# Substitutions in a nanobody against a YceI family protein

The target is a YceI family protein: MKRMSTTQLDTMTMLELPLRTGRWAADPAHSAVLFSIRHLGLAKVRGRFDRFEAALAVGPTMAETRVEATIDLDSIDTNNADRDAHLRSTDFFSTEIHPTMRFVSTEISGAEGDWRLFGEITLNGVTRPIAFGVEFNGREEFPGQNRYHAGFSATGVLRRSEFGIDFGMLPLSADKLALGDEVKIELDLEFVEPQGDTEN

The starting nanobody: EVQLQASGGGLVQAGGSLRLSCAASRSISRDYLPGWYRQAPGKQRELVASITSRGSTFYPDSVKGRFAISRDNAENTVYLQMNSLKPEDTAVYYCNTLRAGGKEFWGQGTQVTVSS

Structure prediction before any mutation:
């Protein structure tokens, strides 16, 4: 196989992720950050975070491409005001002390719209590695503005006990807790192409 | 399906070193985040190291500077070099790997005992 030049690596990035280089910012109006956790091992408590920022910094190669996100934990919404207030308290997120959850990527792998995103998440003052499975849903030109929007779906799991958030972890049986340890994370993100005034 | 086999545990004096190995039944590069956890009696298990396919490592403060994770992709094996061991490091050590998107695979544990 022939050795690849820097120009070929740029071309491979475009073929693998057809997005121009630069900082693509998530559009919070068309994006969602969702989570769920098992209650009594039975039903899922589901919620969302209504305020967040995310950026996809597309580099010349996939090795130079980065993802960052910051989630405002006060924006938690489980459609239950008493539960949301409890989640903000020192039993869970301690949002007055730790107002954000932050993600910084370390590696992106995969190809052809099926990507793996590795990084570090900081929550409750604790930093731990996490991995997301990511699907690229394509790009579309926004009518009348000559800017692409790019869509991604992502899933991942964290264990809240690794972050010191262990309220409700009462054993019911060998493999079940009153409130589960695993938090499933589901993301739908629409990123907007950076302004590229230097190109025709 | 990934099967993991941890080995290399044993009894060691404080200040000593030990190297753990985790052999995987298939390649664990690209889509996986292999790591090591430990669990002392009556305690929750805790992450002590992880490594990405390109060699980025993570360590919690309790072991940073003393433990080093590495991988040999040709042998589908992940290693944990543990130096400057303390009695507090006594635990059953488990290797795991997380497939991106959430599925975890765990090995059986190997006991590490650090005597004073």
């Amino acid at each position: 196989m022939k050795r690849m030049s820097t120009t070929q690596l740029d071309t491979m990035t475009m073929l693998e992720l057809p997005l121009r280089t630069g900082r693509w910012a998530a559009d919070p109006a068309h994006s969602a950050v969702l989570f769920s956790i098992r209650h009594l091992g039975l039903a899922k408590v589901r919620g969302r975070f209504d305020r967040f920022e995310a950026a996809l910094a597309v580099g010349p190669t996939m090795a130079e491409t980065r993802v960052e996100a910051t989630i405002d934990l006060d924006s938690i919404d489980t459609n239950n005001a008493d539960r949301d207030a409890h989640l903000r308290s020192t039993d869970f997120f301690s949002t007055e002390i730790h107002p954000t959850m932050r993600f910084v990527s370390t590696e992106i792998s995969g190809a052809e719209g099926d990507w793996r995103l590795f990084g570090e998440i900081t929550l409750n003052g604790v930093t731990r590695p996490i991995a997301f499975g990511v699907e690229f849903n394509g790009r579309e030109e926004f009518p009348g503005q000559n800017r692409y929007h790019a869509g991604f779906s992502a899933t991942g799991v964290l264990r809240r006990s690794e972050f010191g958030i262990d309220f409700g972890m009462l054993p019911l049986s060998a493999d079940k807790l009153a409130l589960g340890d695993e938090v499933k994370i589901e993301l739908d993100l629409e990123f907007v192409e950076p302004q590229g005034d230097t190109e025709n | 399906e990934v099967q993991l086999q941890a080995s290399g545990g044993g009894l060691v004096q404080a200040g000593g070193s030990l190297r753990l190995s985790c052999a995987a039944s298939r390649s664990i590069s690209r889509d996986y985040l292999p790591g090591w956890y430990r669990q002392a009696p009556g305690k929750q298990r805790e992450l002590v190291a992880s490594i990405t396919s390109r060699g980025s490592t993570f360590y919690p403060d309790s072991v940073k500077g003393r433990f080093a994770i590495s991988r040999d992709n040709a042998e589908n094996t992940v290693y944990l070099q543990m130096n400057s061991l303390k009695p507090e490091d006594t635990a059953v050590y488990y290797c795991n790997t997380l497939r991106a998107g959430g599925k975890e695979f765990w090995g059986q544990g190997t006991q590490v005992t650090v005597s004073s």

Every structure and binding outcome here comes from computation, not experiment.

## Round 1: D31E/A100L/G101D

How does D31E/A100L/G101D look for binding?

Result: Poor; predicted binding deteriorates sharply. In the starting binder, D31 in CDR1 forms a salt bridge with target R116, and A100 in CDR3 rests against the same arginine. The variant has no reliable placement, and no single substitution can be blamed. The starting design remains the baseline, which changes only when a round improves on it.

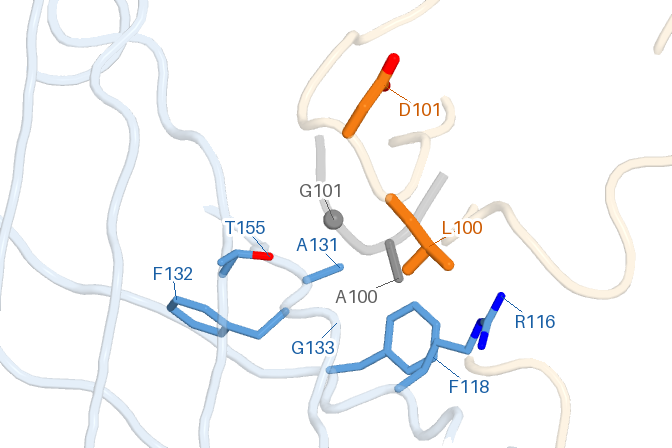
A100L and G101D near target R116 and A131, with old side chains gray, new ones orange and target residues blue. The close-ups each come from a single predicted structure, whose polar contacts are dashed; the text follows the consensus of the predictions, so the two can differ.

## Round 2: D31W/T52Y/F58L

Is there any binding benefit from D31W/T52Y/F58L?

Result: None. It is a large predicted liability, with no dependable pose. The binder gives up its acid at 31, the threonine that hydrogen-bonds to target E107, and the ring lying across target T127, R128 and P129.

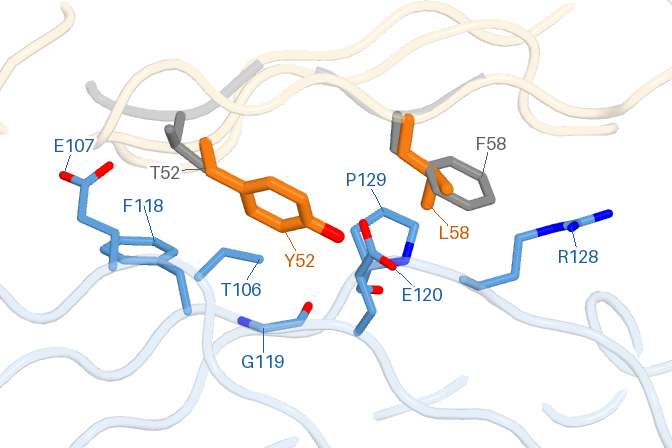
T52Y and F58L overlaid on the earlier pose, near target E107, R128 and P129.

## Round 3: R30G/R54N/S56H

Will the target be bound less tightly after R30G/R54N/S56H?

Result: No, it is predicted to be bound far more tightly. In CDR2, binder H56 settles against target T106, which serine only grazed, while N54 keeps the backbone hydrogen bond and packing with target E107. Removing two arginines may also ease the approach to a surface bearing several of its own, though the effects cannot be separated. All three substitutions enter the baseline.

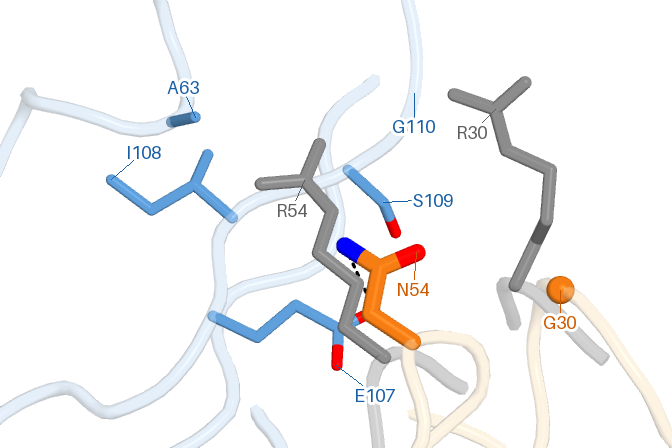
R30G and R54N beside target E107 and S109.

## Round 4: L33F

So if I introduce L33F, does binding go down?

Result: Yes, modelled binding drops steeply. Binder L33 nestles against target F118 and P129, whereas the variant finds no convincing fit. Phenylalanine is also hydrophobic, so size or shape is the likely problem.

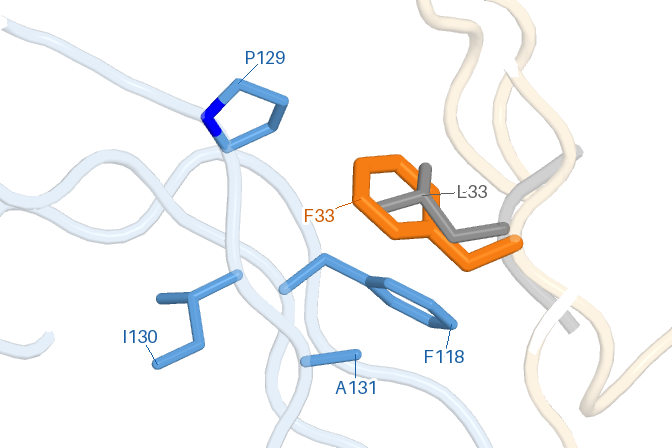
L33F superimposed on the earlier pose, beside target F118 and P129.

## Round 5: D31Y/Y32R/G101I

Could D31Y/Y32R/G101I boost affinity for the target?

Result: No, predicted affinity falls greatly. The binder loses the acid paired with target R116, gains a positive charge nearby, and replaces G101, whose backbone hydrogen-bonds to that of target A131. With the pose uncertain, any of these could matter.

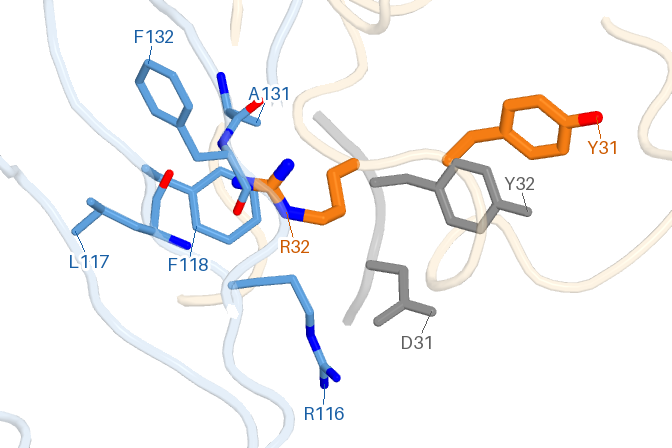
Y32R and D31Y laid over the earlier pose, near target R116 and F118.

## Round 6: T52S/N54Y/L98Y

How does T52S/N54Y/L98Y look for binding?

Result: Poor; computed binding is far weaker. Binder T52 and N54 both engage target E107 in the baseline, while L98 skims target A131. Two tyrosines may crowd these spots, but there is no trustworthy complex to confirm it.

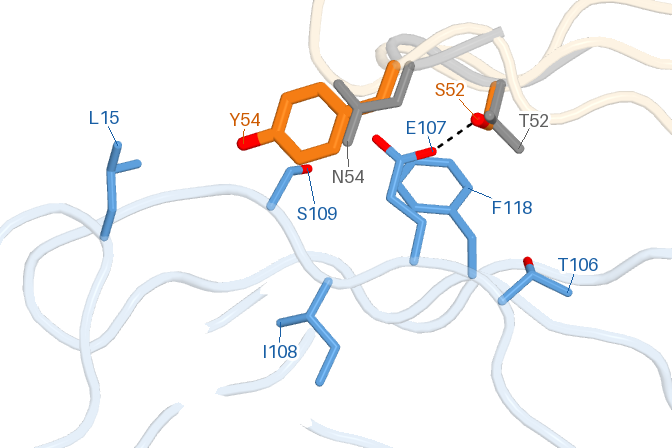
N54Y and T52S near target E107 and F118.

## Round 7: T52S/F58S/L98F

Does T52S/F58S/L98F bring any binding benefit?

Result: None; it is a major predicted liability, and the binder's placement is unresolved. Serine could hardly replace the broad contact of binder F58 with target E120, T127, R128 and P129, although the other substitutions may contribute.

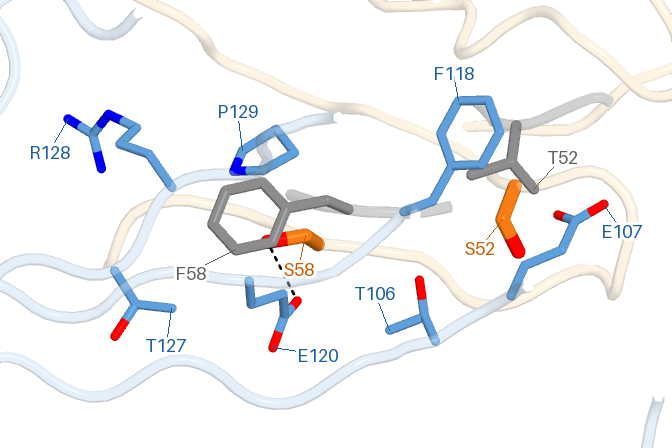
F58S and T52S with target E107, E120, R128 and P129.

## Round 8: G30V/H56Y/G101T

Will the target be held less tightly after G30V/H56Y/G101T?

Result: Yes, far less tightly in the prediction, and no clear pose emerges. Two flexible binder glycines become branched residues, which may strain CDR1 and CDR3, and a larger ring replaces the histidine against target T106.

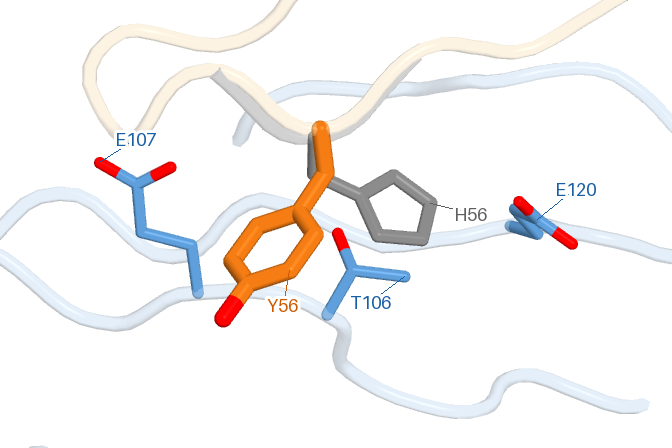
H56Y overlaid on the earlier pose, near target T106 and E120.

## Round 9: T52S

If I introduce T52S alone, does binding go down?

Result: Yes, predicted binding drops. Binder S52 keeps the hydrogen bond to target E107 but loses the packing against target F118. Threonine's methyl group therefore appears to be useful alongside its hydroxyl.

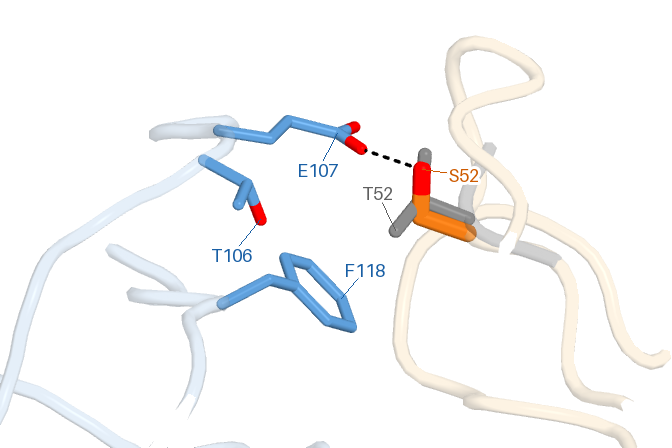
T52S beside target E107 and F118.

## Round 10: S50M

Could S50M strengthen the binder's grip?

Result: No, it is expected to weaken it greatly. Methionine in CDR2 presses against target P129, which serine scarcely reached. However, binder Y37 loses its hydrogen bond to target R159, and binder T52 its contact with target F118. The added bulk seems to disturb the wider fit.

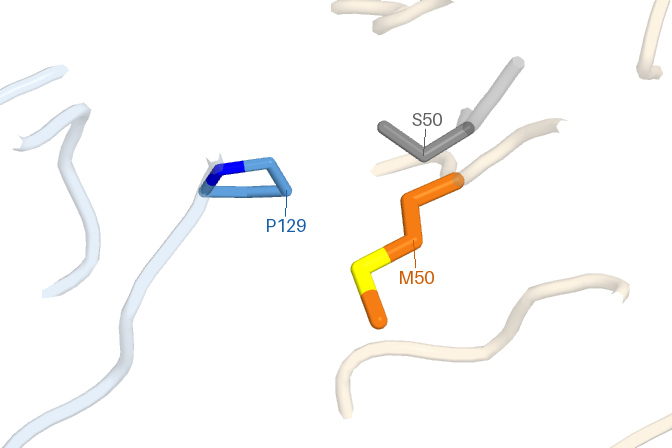
S50M next to target P129.

## Round 11: E104I

How does E104I look for binding?

Result: Poor; modelled binding deteriorates badly, with no credible placement. Binder E104 in CDR3 forms a salt bridge with target R159, and isoleucine apparently offers nothing adequate in exchange.

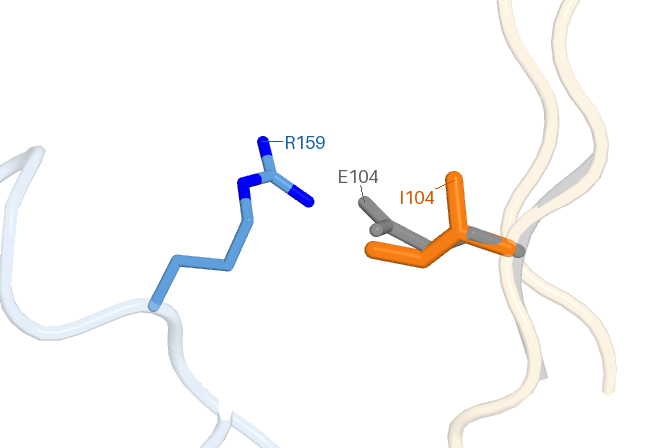
E104I superimposed on the earlier pose, beside target R159.

## Round 12: A100L

Any binding benefit from A100L alone?

Result: None. It is a severe predicted liability. Binder A100 fits against target R116 and A131, while the leucine variant cannot be placed reliably, suggesting room for only a small side chain.

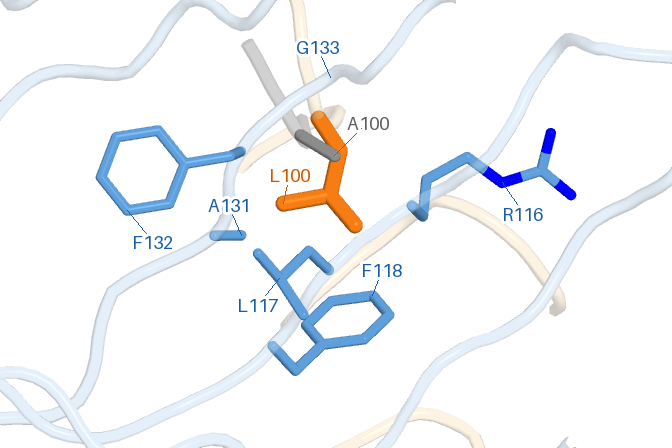
A100L laid over the earlier pose, near target R116 and A131.

## Round 13: G101Q

Will the target be bound less tightly after G101Q?

Result: Yes, much less tightly as modelled. The backbone hydrogen bond to target A131 disappears, as does the bond from binder Y37 to target R159. Binder A100 gains a backbone bond to target G133, so the loop may shift unfavorably to accommodate glutamine.

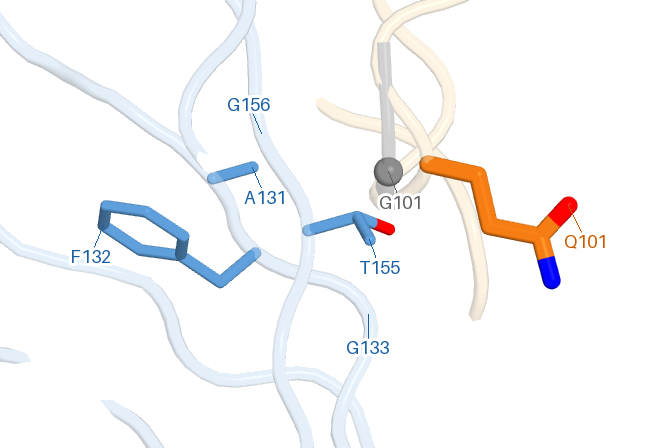
G101Q near target A131, G133 and T155.

## Round 14: D31G/G102R/E104D

So if I introduce D31G/G102R/E104D, does binding go down?

Result: Yes, computed binding drops a long way. Binder G31 loses the salt bridge with target R116, and R102 only brushes target V157. Binder D104 still pairs with target R159 but lies near the acidic target E182. Both lost attraction and added repulsion may contribute.

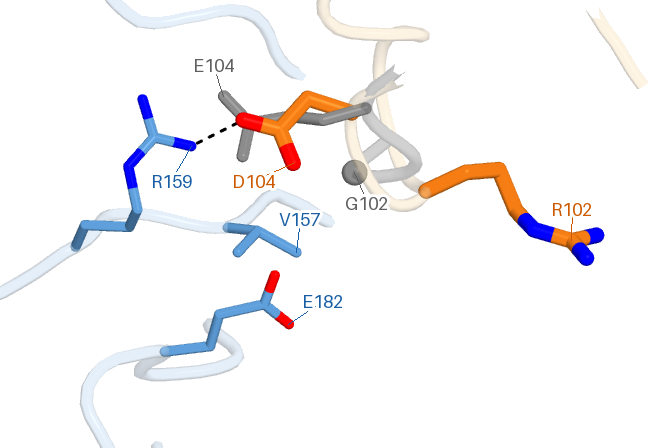
E104D and G102R with target V157, R159 and E182.

## Round 15: Y32K/L33W/T52D

Could Y32K/L33W/T52D boost affinity?

Result: No, predicted affinity is far lower, and the pose is undetermined. Binder W33 may be too large for the patch at target F118 and P129, while binder D52 would put an acid beside target E107.

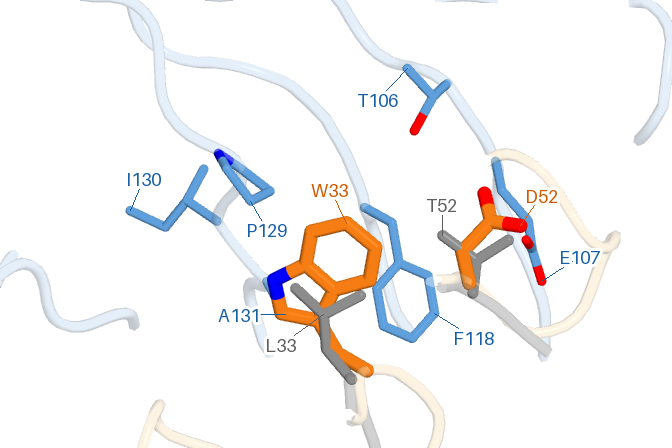
L33W and T52D overlaid on the earlier pose, near target E107, F118 and P129.

## Round 16: S50T/T52Q/G101V

How does S50T/T52Q/G101V look for binding?

Result: Poor; predicted binding deteriorates. Binder T50 meets target P129, Q52 hydrogen-bonds to target T106 and E107, and V101 rests on target F132 and G156. These contacts do not explain the decline, though losing the backbone bond to target A131 may play a part.

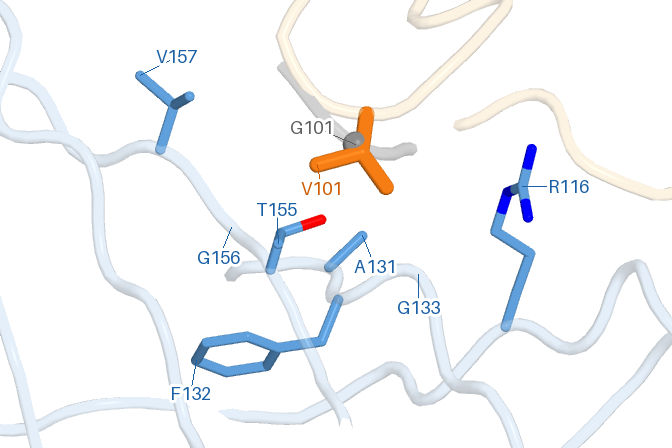
G101V among target A131, F132 and G156.

## Round 17: E104Y

Is there any binding benefit from E104Y?

Result: Yes, a predicted benefit. Binder Y104 trades the salt bridge for packing against target V157 and R159, and binder G101 gains a backbone hydrogen bond to target T155. Hydrogen bonds from binder Y37 to target R159 and binder S53 to target E107 are lost. A flat ring can lie along an arginine, which may be what isoleucine lacked. E104Y joins the baseline.

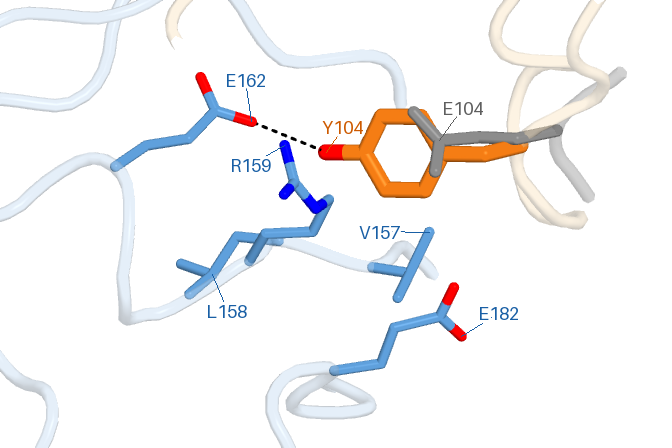
E104Y beside target V157 and R159.

## Round 18: D31S

Will the target be held less tightly after D31S?

Result: Yes, far less tightly in the prediction. The salt bridge and packing with target R116 vanish, and the binder adopts a different pose, with S31 just grazing target E53. This suggests that D31 helps fix the binder's orientation.

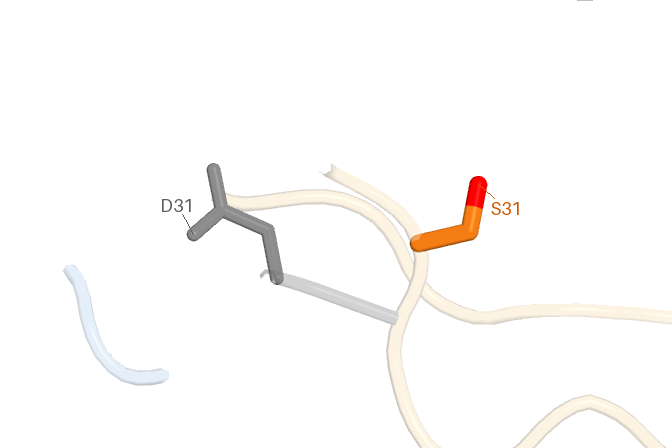
D31S with the old binder laid onto the new pose and no target residue close enough to draw.

## What does this target want from a binder?

The best design carries R30G/R54N/S56H/E104Y and is predicted to bind far better than the start: EVQLQASGGGLVQAGGSLRLSCAASRSISGDYLPGWYRQAPGKQRELVASITSNGHTFYPDSVKGRFAISRDNAENTVYLQMNSLKPEDTAVYYCNTLRAGGKYFWGQGTQVTVSS

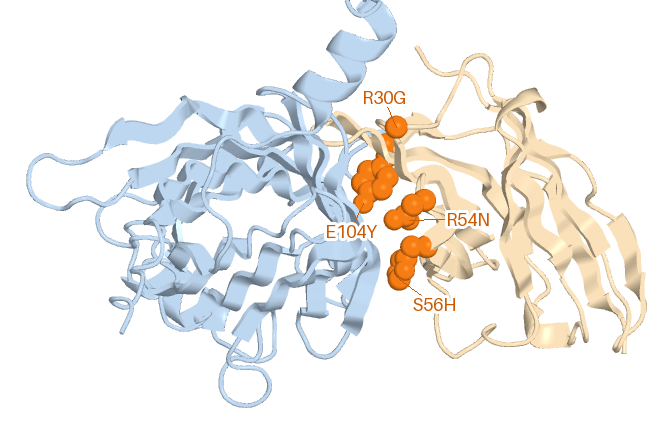
The final complex, with the target pale blue, the binder pale orange and side chains that differ from the start as orange spheres.

In CDR1, the predictions favor aspartate at 31 for target R116 and a medium-sized hydrophobic residue, leucine, at 33 for target F118 and P129.

In CDR2, they favor threonine at 52, serving both target E107 and F118, supported by backbone hydrogen bonds from binder S53 and N54 to target E107. An aromatic ring at 58 covers target T127 to P129. Binder H56 reaches target T106 and E120, although G30, N54 and H56 are supported only as a set.

In CDR3, they favor small residues, A100 and G101, close to the target's strands, and tyrosine at 104 against target V157 and R159. The binder's framework also contributes, with Y37, L47 and W106 meeting target E162, P129 and R159, respectively.

The predictions disfavor removing the acid at 31, trimming T52 to serine, isoleucine at 104, and extra bulk at 33, 50, 100 or 101. A new contact is best weighed against those it displaces elsewhere.